Q: What is the target, and where does the binder sit on it? These are the starting sequences.

Target: MQNIIVSEFSTEYKLKAVKNESFELNKIVNNHNQSELILRSLYDGSIMIYESFFVLFLDNSLRVKGFLKVSQGGLTQTSVDVRVIFNAALNCLATGLIISHNHPSGKLEPSQADIRITQKIKEGCEILDINLIDHIIITEFDSYSFLENKIL

Nanobody (VHH) binder: EVQLVESGGGLVQPGGSLRLSCAASGFNFSYYAMSWVRQAPGKGLEWVADIRASGRYTYYVDSVKGRFTISRDNAKKSLYLQMNSLRAEDTAVYYCARNAYGKPGSLEFDHRGQGTLVTVSS

This is the structural model for those sequences.
Amino acid sequence: MQNIIVSEFSTEYKLKAVKNESFELNKIVNNHNQSELILRSLYDGSIMIYESFFVLFLDNSLRVKGFLKVSQGGLTQTSVDVRVIFNAALNCLATGLIISHNHPSGKLEPSQADIRITQKIKEGCEILDINLIDHIIITEFDSYSFLENKIL
Amino acid sequence: EVQLVESGGGLVQPGGSLRLSCAASGFNFSYYAMSWVRQAPGKGLEWVADIRASGRYTYYVDSVKGRFTISRDNAKKSLYLQMNSLRAEDTAVYYCARNAYGKPGSLEFDHRGQGTLVTVSS
């Protein structure tokens, strides 16, 4: 007698966007200043220390549904896994994304890796009918918007 | 080579206005916060105003708040200072300066121009 029911209960793995309880979910993000304010709050004092990559998930009214910290420490194309991003986006039914990372050095110029990952995420968004709204680089005292600088 | 060229200085009576301009070249202007700094005769360098790289955030020394407006046009690679309600104590050489990733209000810049003289006198 053979029973193969293990996969129904023990092998299901899920990734979820986890809400930060101090994060206000009703905020509407319809300009760069509002985006930057929210994004800066996510870095929790680490802006000058190490690189992190965040995604804000938005609904059709540009309300923040949640966020995801995708990676920490040393950004490369392989350290930002788009499957994790889109799994979270689909699970919370996001229709818009804002992506963000920081430069501890204070330099605002995007790296080639930054540009390549942005394009990859944009392509995935187009396939899934999600709007990639912007990519915002955060430094200690400034920010850089891909959208405003016409490289999105 | 980074170049910053100021213009628009001159002689003006108290209560008057001037608009300073700074033409930037030799670097990607949109990547840098910019400042106006000034040096009064016989005095040290004083920070006046700062504008972040995007142009969205501005900062002023208290003595000029409400009278001066800093602005930038990243497409034209230009920085501006509109100075209204000028006072005798505003007399100085004004310099356009590129911020070296320091905080607003610091004198942490890596390049500045040759300056333009503003004289406020009856």
């Amino acid at each position: 007698m053979q029973n193969i029911i293990v996969s129904e209960f023990s092998t299901e793995y899920k990734l979820k966007a986890v809400k930060n309880e101090s994060f206000e979910l009703n905020k509407i993000v319809n300009n760069h200043n509002q985006s930057e304010l929210i994004l800066r709050s996510l870095y929790d004092g680490s802006i000058m220390i190490y690189e992190s990559f965040f995604v804000l998930f938005l609904d059709n009214s540009l309300r923040v549904k949640g966020f995801l910290k995708v990676s920490q420490g040393g950004l490369t194309q392989t350290s930002v896994d788009v499957r994790v991003i889109f799994n979270a986006a689909l699970n919370c039914l996001a229709t818009g994304l804002i992506i963000s990372h920081n430069h501890p050095s204070g330099k605002l110029e995007p790296s080639q890796a930054d540009i390549r990952i942005t394009q990859k995420i944009k392509e995935g968004c187009e396939i899934l009918d999600i709007n990639l709204i912007d990519h915002i680089i955060i430094t200690e005292f400034d920010s850089y918007s891909f959208l405003e600088n016409k490289i999105l | 080579e980074v170049q910053l060229v100021e213009s628009g200085g001159g002689l003006v009576q108290p209560g008057g206005s001037l608009r300073l301009s700074c033409a930037a070249s030799g670097f990607n202007f949109s990547y840098y916060a910019m400042s106006w700094v000034r040096q009064a005769p016989g005095k040290g360098l004083e920070w006046v105003a700062d504008i972040r790289a995007s142009g969205r955030y501005t900062y002023y020394v208290d003595s000029v708040k409400g009278r001066f407006t800093i602005s930038r046009d990243n497409a034209k690679k230009s920085l501006y200072l509109q100075m209204n309600s000028l006072r005798a104590e505003d007399t100085a050489v004004y310099y356009c300066a590129r911020n070296a990733y320091g905080k607003p209000g610091s004198l942490e810049f890596d390049h500045r121009g040759q300056g333009t003289l503003v004289t406020v006198s009856s």

A: The target is the DNA repair protein RadC from Empedobacter, or possibly one domain of it. Its site includes helix residues H32, N33, E36 and R40, strand residues D142 to Y144, and loop residues S105 to P110, F141, E148 and N149. Numbering runs sequentially along each chain, without an antibody scheme. All structures and binding effects here are computed and would need confirming by experiment. Each step edits the best design so far, called the reference.

Q: Does Y31→W, in the binder's CDR1, improve recognition of the target?

A: No, predicted recognition worsens greatly. Y31 rests against target E109, P110 and Y144, whereas the tryptophan variant cannot be placed reliably. The larger ring may not fit there.

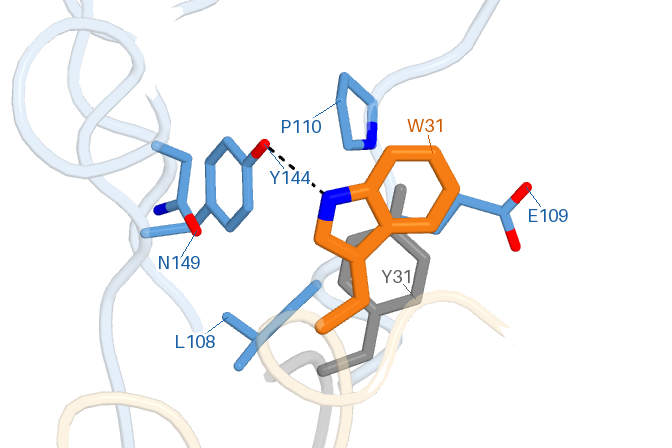
Y31→W near target L108, E109, P110, Y144 and N149, with the old side chain gray, the new one orange and target residues blue. Dashes in these pictures mark polar contacts in a single prediction; a bond that most other predictions lack is treated as absent in the text.

Q: Compared with the reference, does R52→K/Y101→S bind better?

A: No, predicted binding declines. In CDR2, K52 keeps arginine's hydrogen bond to the target's F141 backbone and its contact with D142. In CDR3, S101 gives up tyrosine's packing against target G106 and K107 and only grazes F141. Binder Y57 also loses its hydrogen bond to target E36. The missing ring may matter, but the edits are not separated.

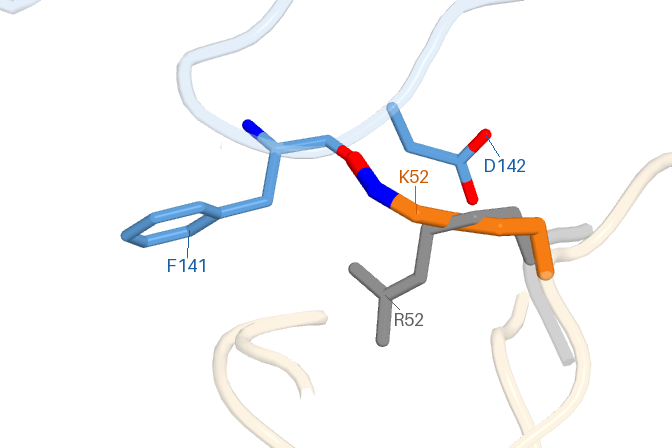
R52→K beside target F141 and D142.

Q: Does S54→A, in CDR2, cost any binding?

A: No, it gains predicted binding and becomes the reference. Both serine and alanine merely brush target E148, so the contacts do not explain the gain.

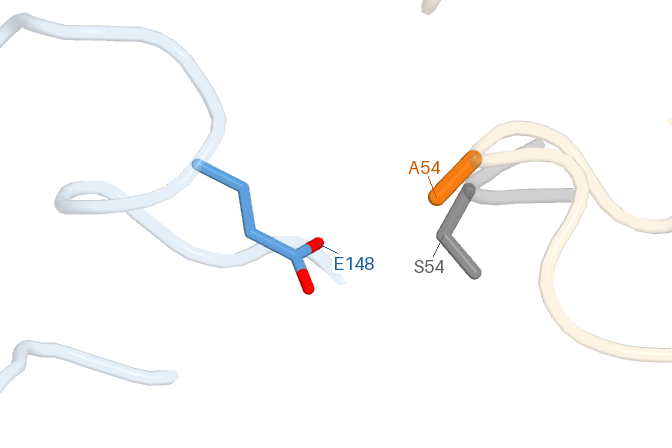
S54→A beside target E148.

Q: Does Y31→R improve recognition?

A: No, modelled recognition worsens sharply. Arginine forms a salt bridge with target E109 and still lies against Y144, but the packing with P110 goes. A charge pair seems a poor substitute for an aromatic ring against proline.

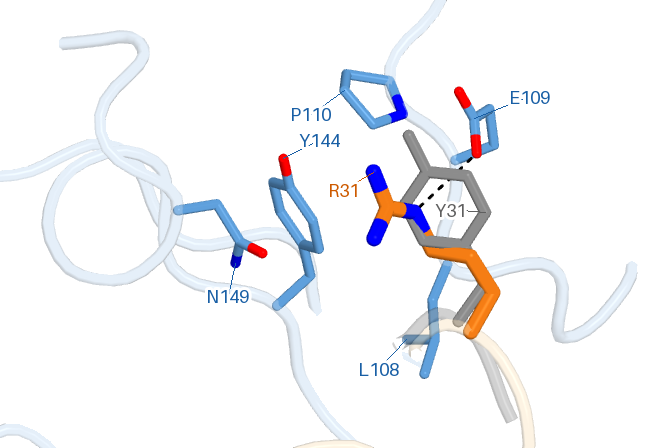
Y31→R with target L108, E109, P110, Y144 and N149.

Q: Does R56→Y/Y57→K/S106→T bind better than the reference?

A: Yes, predicted binding improves, and all three edits carry forward. In CDR2, Y56 gives up arginine's salt bridge to target E148 but stays against H32, adds packing with N33 and hydrogen-bonds to E36 and S143. K57 trades tyrosine's contacts with target N33 for a salt bridge to E36, though it sits near the positive R40. T106, in CDR3, makes no lasting contact, like the serine before it.

Elsewhere, binder S30 gains a hydrogen bond to target N149, and the A54 backbone gains one to target D142. A better fit against the helix residues is plausible, though no single edit can take the credit.

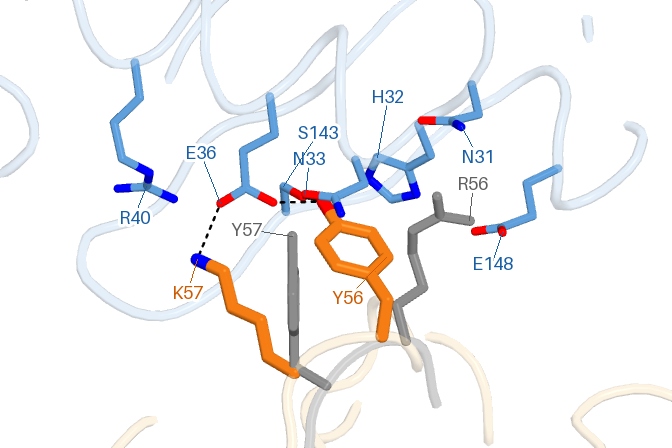
R56→Y/Y57→K with target N31, H32, N33, E36, R40, S143 and E148.

Q: Does Y31→E/A53→T/G102→D cost any binding?

A: Yes, much predicted binding is lost. E31 keeps only target Y144 of tyrosine's partners. T53 retains its backbone bond to target D142, adding packing with L108 and D142 and hydrogen bonds to D142 and the S143 backbone. Where glycine grazed target F141, D102 meets G106 and F141 and hydrogen-bonds to T139 and the E140 and F141 backbones, but lies near the negative D142.

Binder A54 gains contact with target H32 but loses its bond to D142, and binder Y101 leaves target G106 and K107. The added contacts apparently cannot offset the disrupted ones and the charge repulsion.

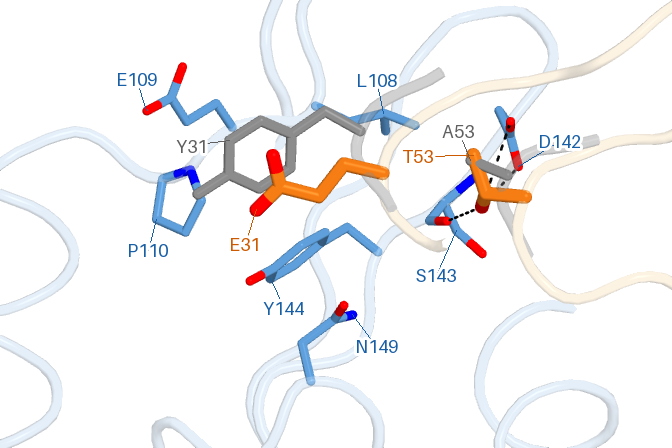
Y31→E/A53→T with target L108, E109, P110, D142, S143, Y144 and N149.

Q: Does R52→Y/K103→L give better recognition?

A: No, computed recognition is far worse. In the reference, R52 leans on target D142 and K103 on target F141. The variant has no dependable pose, so its contacts cannot explain the loss. Removing positive charges near an acidic residue is one possible cause.

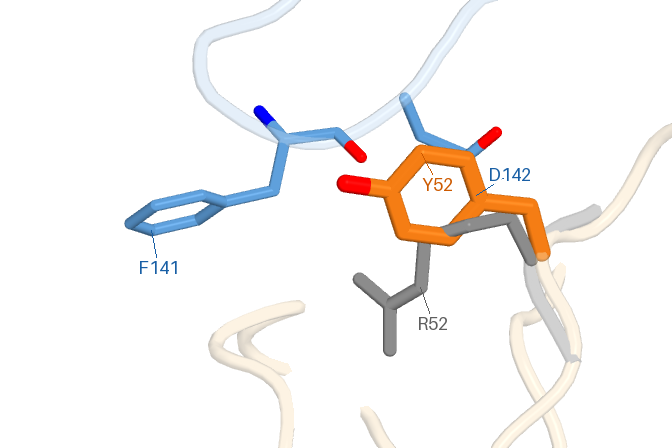
R52→Y near target F141 and D142, with the variant laid onto the earlier design's pose.

Q: Against the reference, does Y56→S improve binding?

A: No, predicted binding declines steeply. Serine hydrogen-bonds to target N33 but loses the ring's packing with H32 and N33 and the bonds to E36 and S143. Binder K57 leaves target E36 and R40, and binder A54 loses its bond to D142. Binder R52 now forms salt bridges with target E36 and D142, close to R40. This lone edit suggests that tyrosine's bulk and reach also hold its neighbours in place.

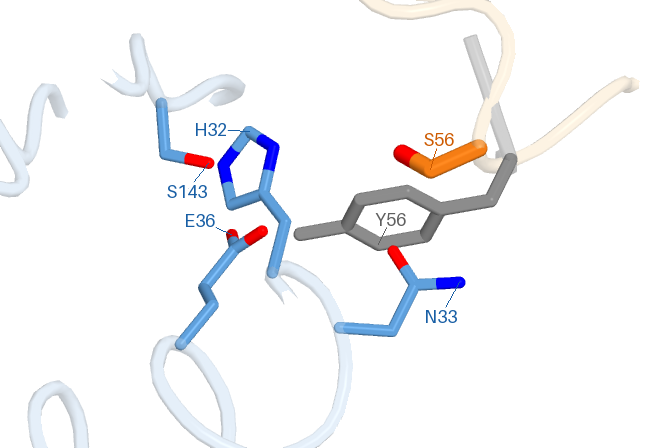
Y56→S with target H32, N33, E36 and S143.

Q: Is there a binding cost to Y31→K/A54→Q/G102→F?

A: Yes, the predicted loss is large. The edits replace the ring lying against target E109, P110 and Y144, and enlarge small residues beside target D142 and F141. No trustworthy pose emerges, so the cause remains unresolved.

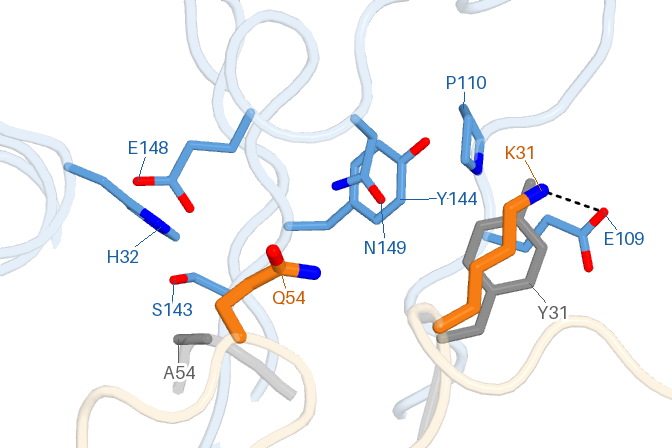
Y31→K/A54→Q with target H32, E109, P110, S143, Y144, E148 and N149.

Q: Does A53→L improve recognition?

A: No, predicted recognition worsens greatly, and the binder's placement becomes uncertain. The A53 backbone hydrogen-bonds to target D142, and so close an approach probably leaves little room for leucine.

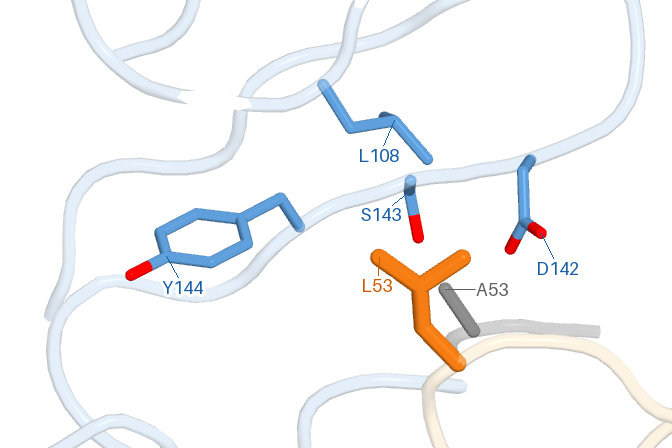
A53→L with target L108, D142, S143 and Y144.

Q: Does F29→L/S30→T, in CDR1, bind better than the reference?

A: Yes, computed binding improves, making this the new reference. Neither F29 nor L29 touches the target consistently. T30 packs against target N149 where serine made a hydrogen bond, and binder Y56 loses its bond to target S143. Threonine's extra methyl or a shift in loop shape might help, but the contacts do not settle it.

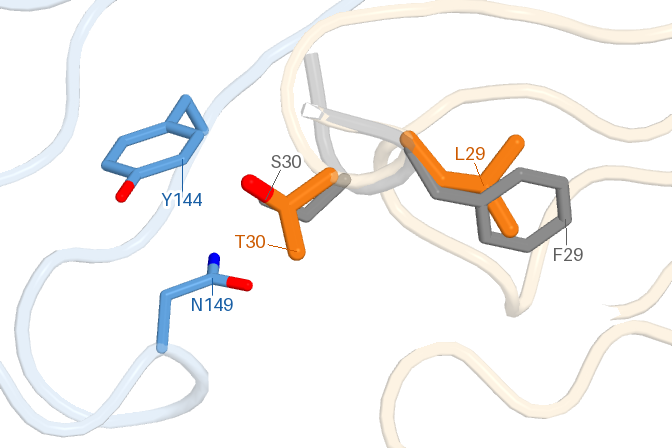
F29→L/S30→T with target Y144 and N149.

Q: Does Y31→K/Y56→S/P104→M cost any binding?

A: Yes, modelled binding falls sharply, and the binder sits differently. K31 leaves tyrosine's patch and only skims target S105, F141 and D142. S56 bonds to target N149 instead of the helix residues, and M104 meets target N33 where proline met F141. Replacing both tyrosines may remove the anchors of the earlier pose.

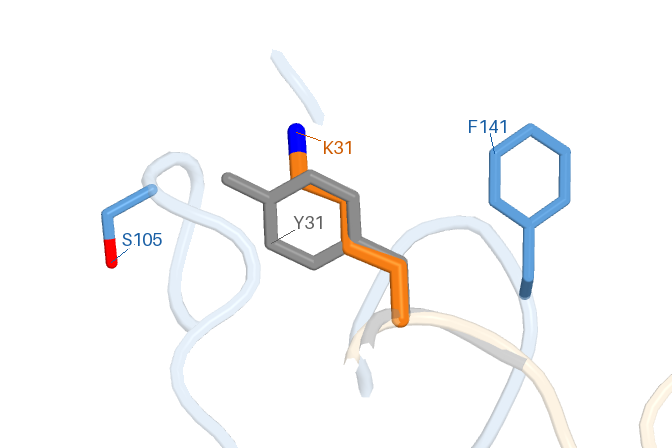
Y31→K near target S105 and F141, with the old binder laid onto the new pose.

Q: Does Y56→D/Y101→F improve recognition?

A: No, predicted recognition worsens. D56 still touches target N33 but loses H32 and puts a negative charge near E36, formerly a hydrogen-bond partner. F101 leaves target G106 and K107, just brushing S105 and F141. Binder R52 replaces K57 beside target E36 and R40, and bonds to the F141 backbone. Repulsion and lost packing could both contribute.

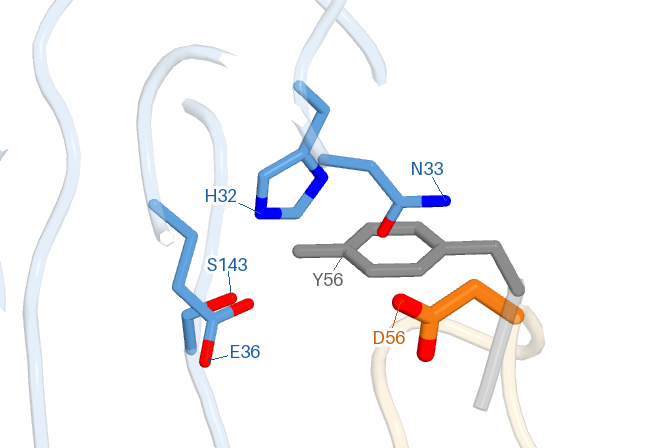
Y56→D with target H32, N33, E36 and S143.

Q: Compared with the reference, does A53→P/Y101→W bind better?

A: No, predicted binding declines greatly. W101 preserves the packing with target G106 and K107. P53 rests against target L108 and D142, but the backbone bonds from binder positions 53 and 54 to D142 disappear, while binder R52 gains a salt bridge there. Proline has no backbone NH to donate, making it the likelier cause, though it is not tested alone.

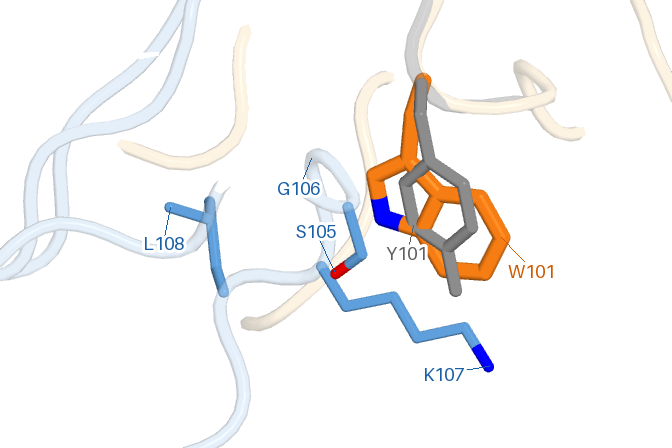
Y101→W with target S105, G106, K107 and L108.

Q: Does Y31→G/Y101→Q cost anything in binding?

A: Yes, a large loss is predicted. Glycine gives up the ring's packing and scarcely reaches target L108 and E109. Q101 keeps target K107 but loses G106. The loss probably reflects the aromatic surface removed at one or both positions.

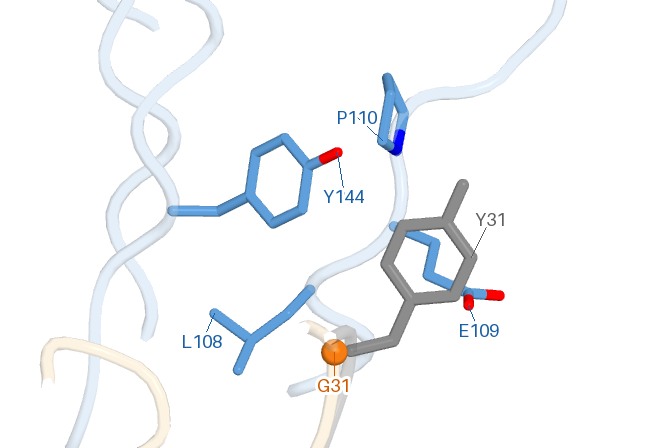
Y31→G with target L108, E109, P110 and Y144.

Q: Which design comes out best overall?

A: The one carrying F29→L/S30→T/S54→A/R56→Y/Y57→K/S106→T. It is predicted to bind far better than the start, with a confidently modelled interface.

Final sequence: EVQLVESGGGLVQPGGSLRLSCAASGFNLTYYAMSWVRQAPGKGLEWVADIRAAGYKTYYVDSVKGRFTISRDNAKKSLYLQMNSLRAEDTAVYYCARNAYGKPGTLEFDHRGQGTLVTVSS

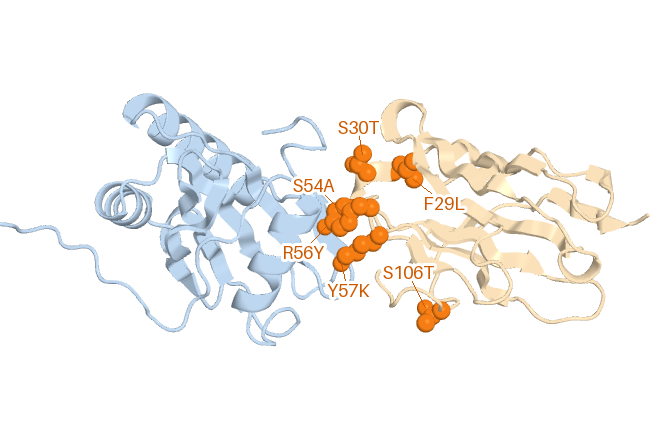
The whole final complex, with the target pale blue, the binder pale orange and side chains that differ from the start as orange spheres.

Q: What does this target want from a binder?

A: The predictions favor tyrosine at binder position 31, against target E109, P110 and Y144, and at 56, against target H32 and N33 with a hydrogen bond to E36. They also favor small alanines at binder 53 and 54, whose backbones bond to target D142. Single edits support each of these choices.

Other preferences rest on combined edits and are less certain: binder T30 against target N149, R52 beside target D142, K57 paired with target E36, Y101 over target G106 and K107, and K103 and P104 against target F141.

The predictions argue against tryptophan or charged residues at binder 31, short polar or acidic residues at 56, and bulk or proline at 53. An added salt bridge or hydrogen bond appears a poor trade when it costs the packing of Y31 or Y56, or the backbone bonds to target D142.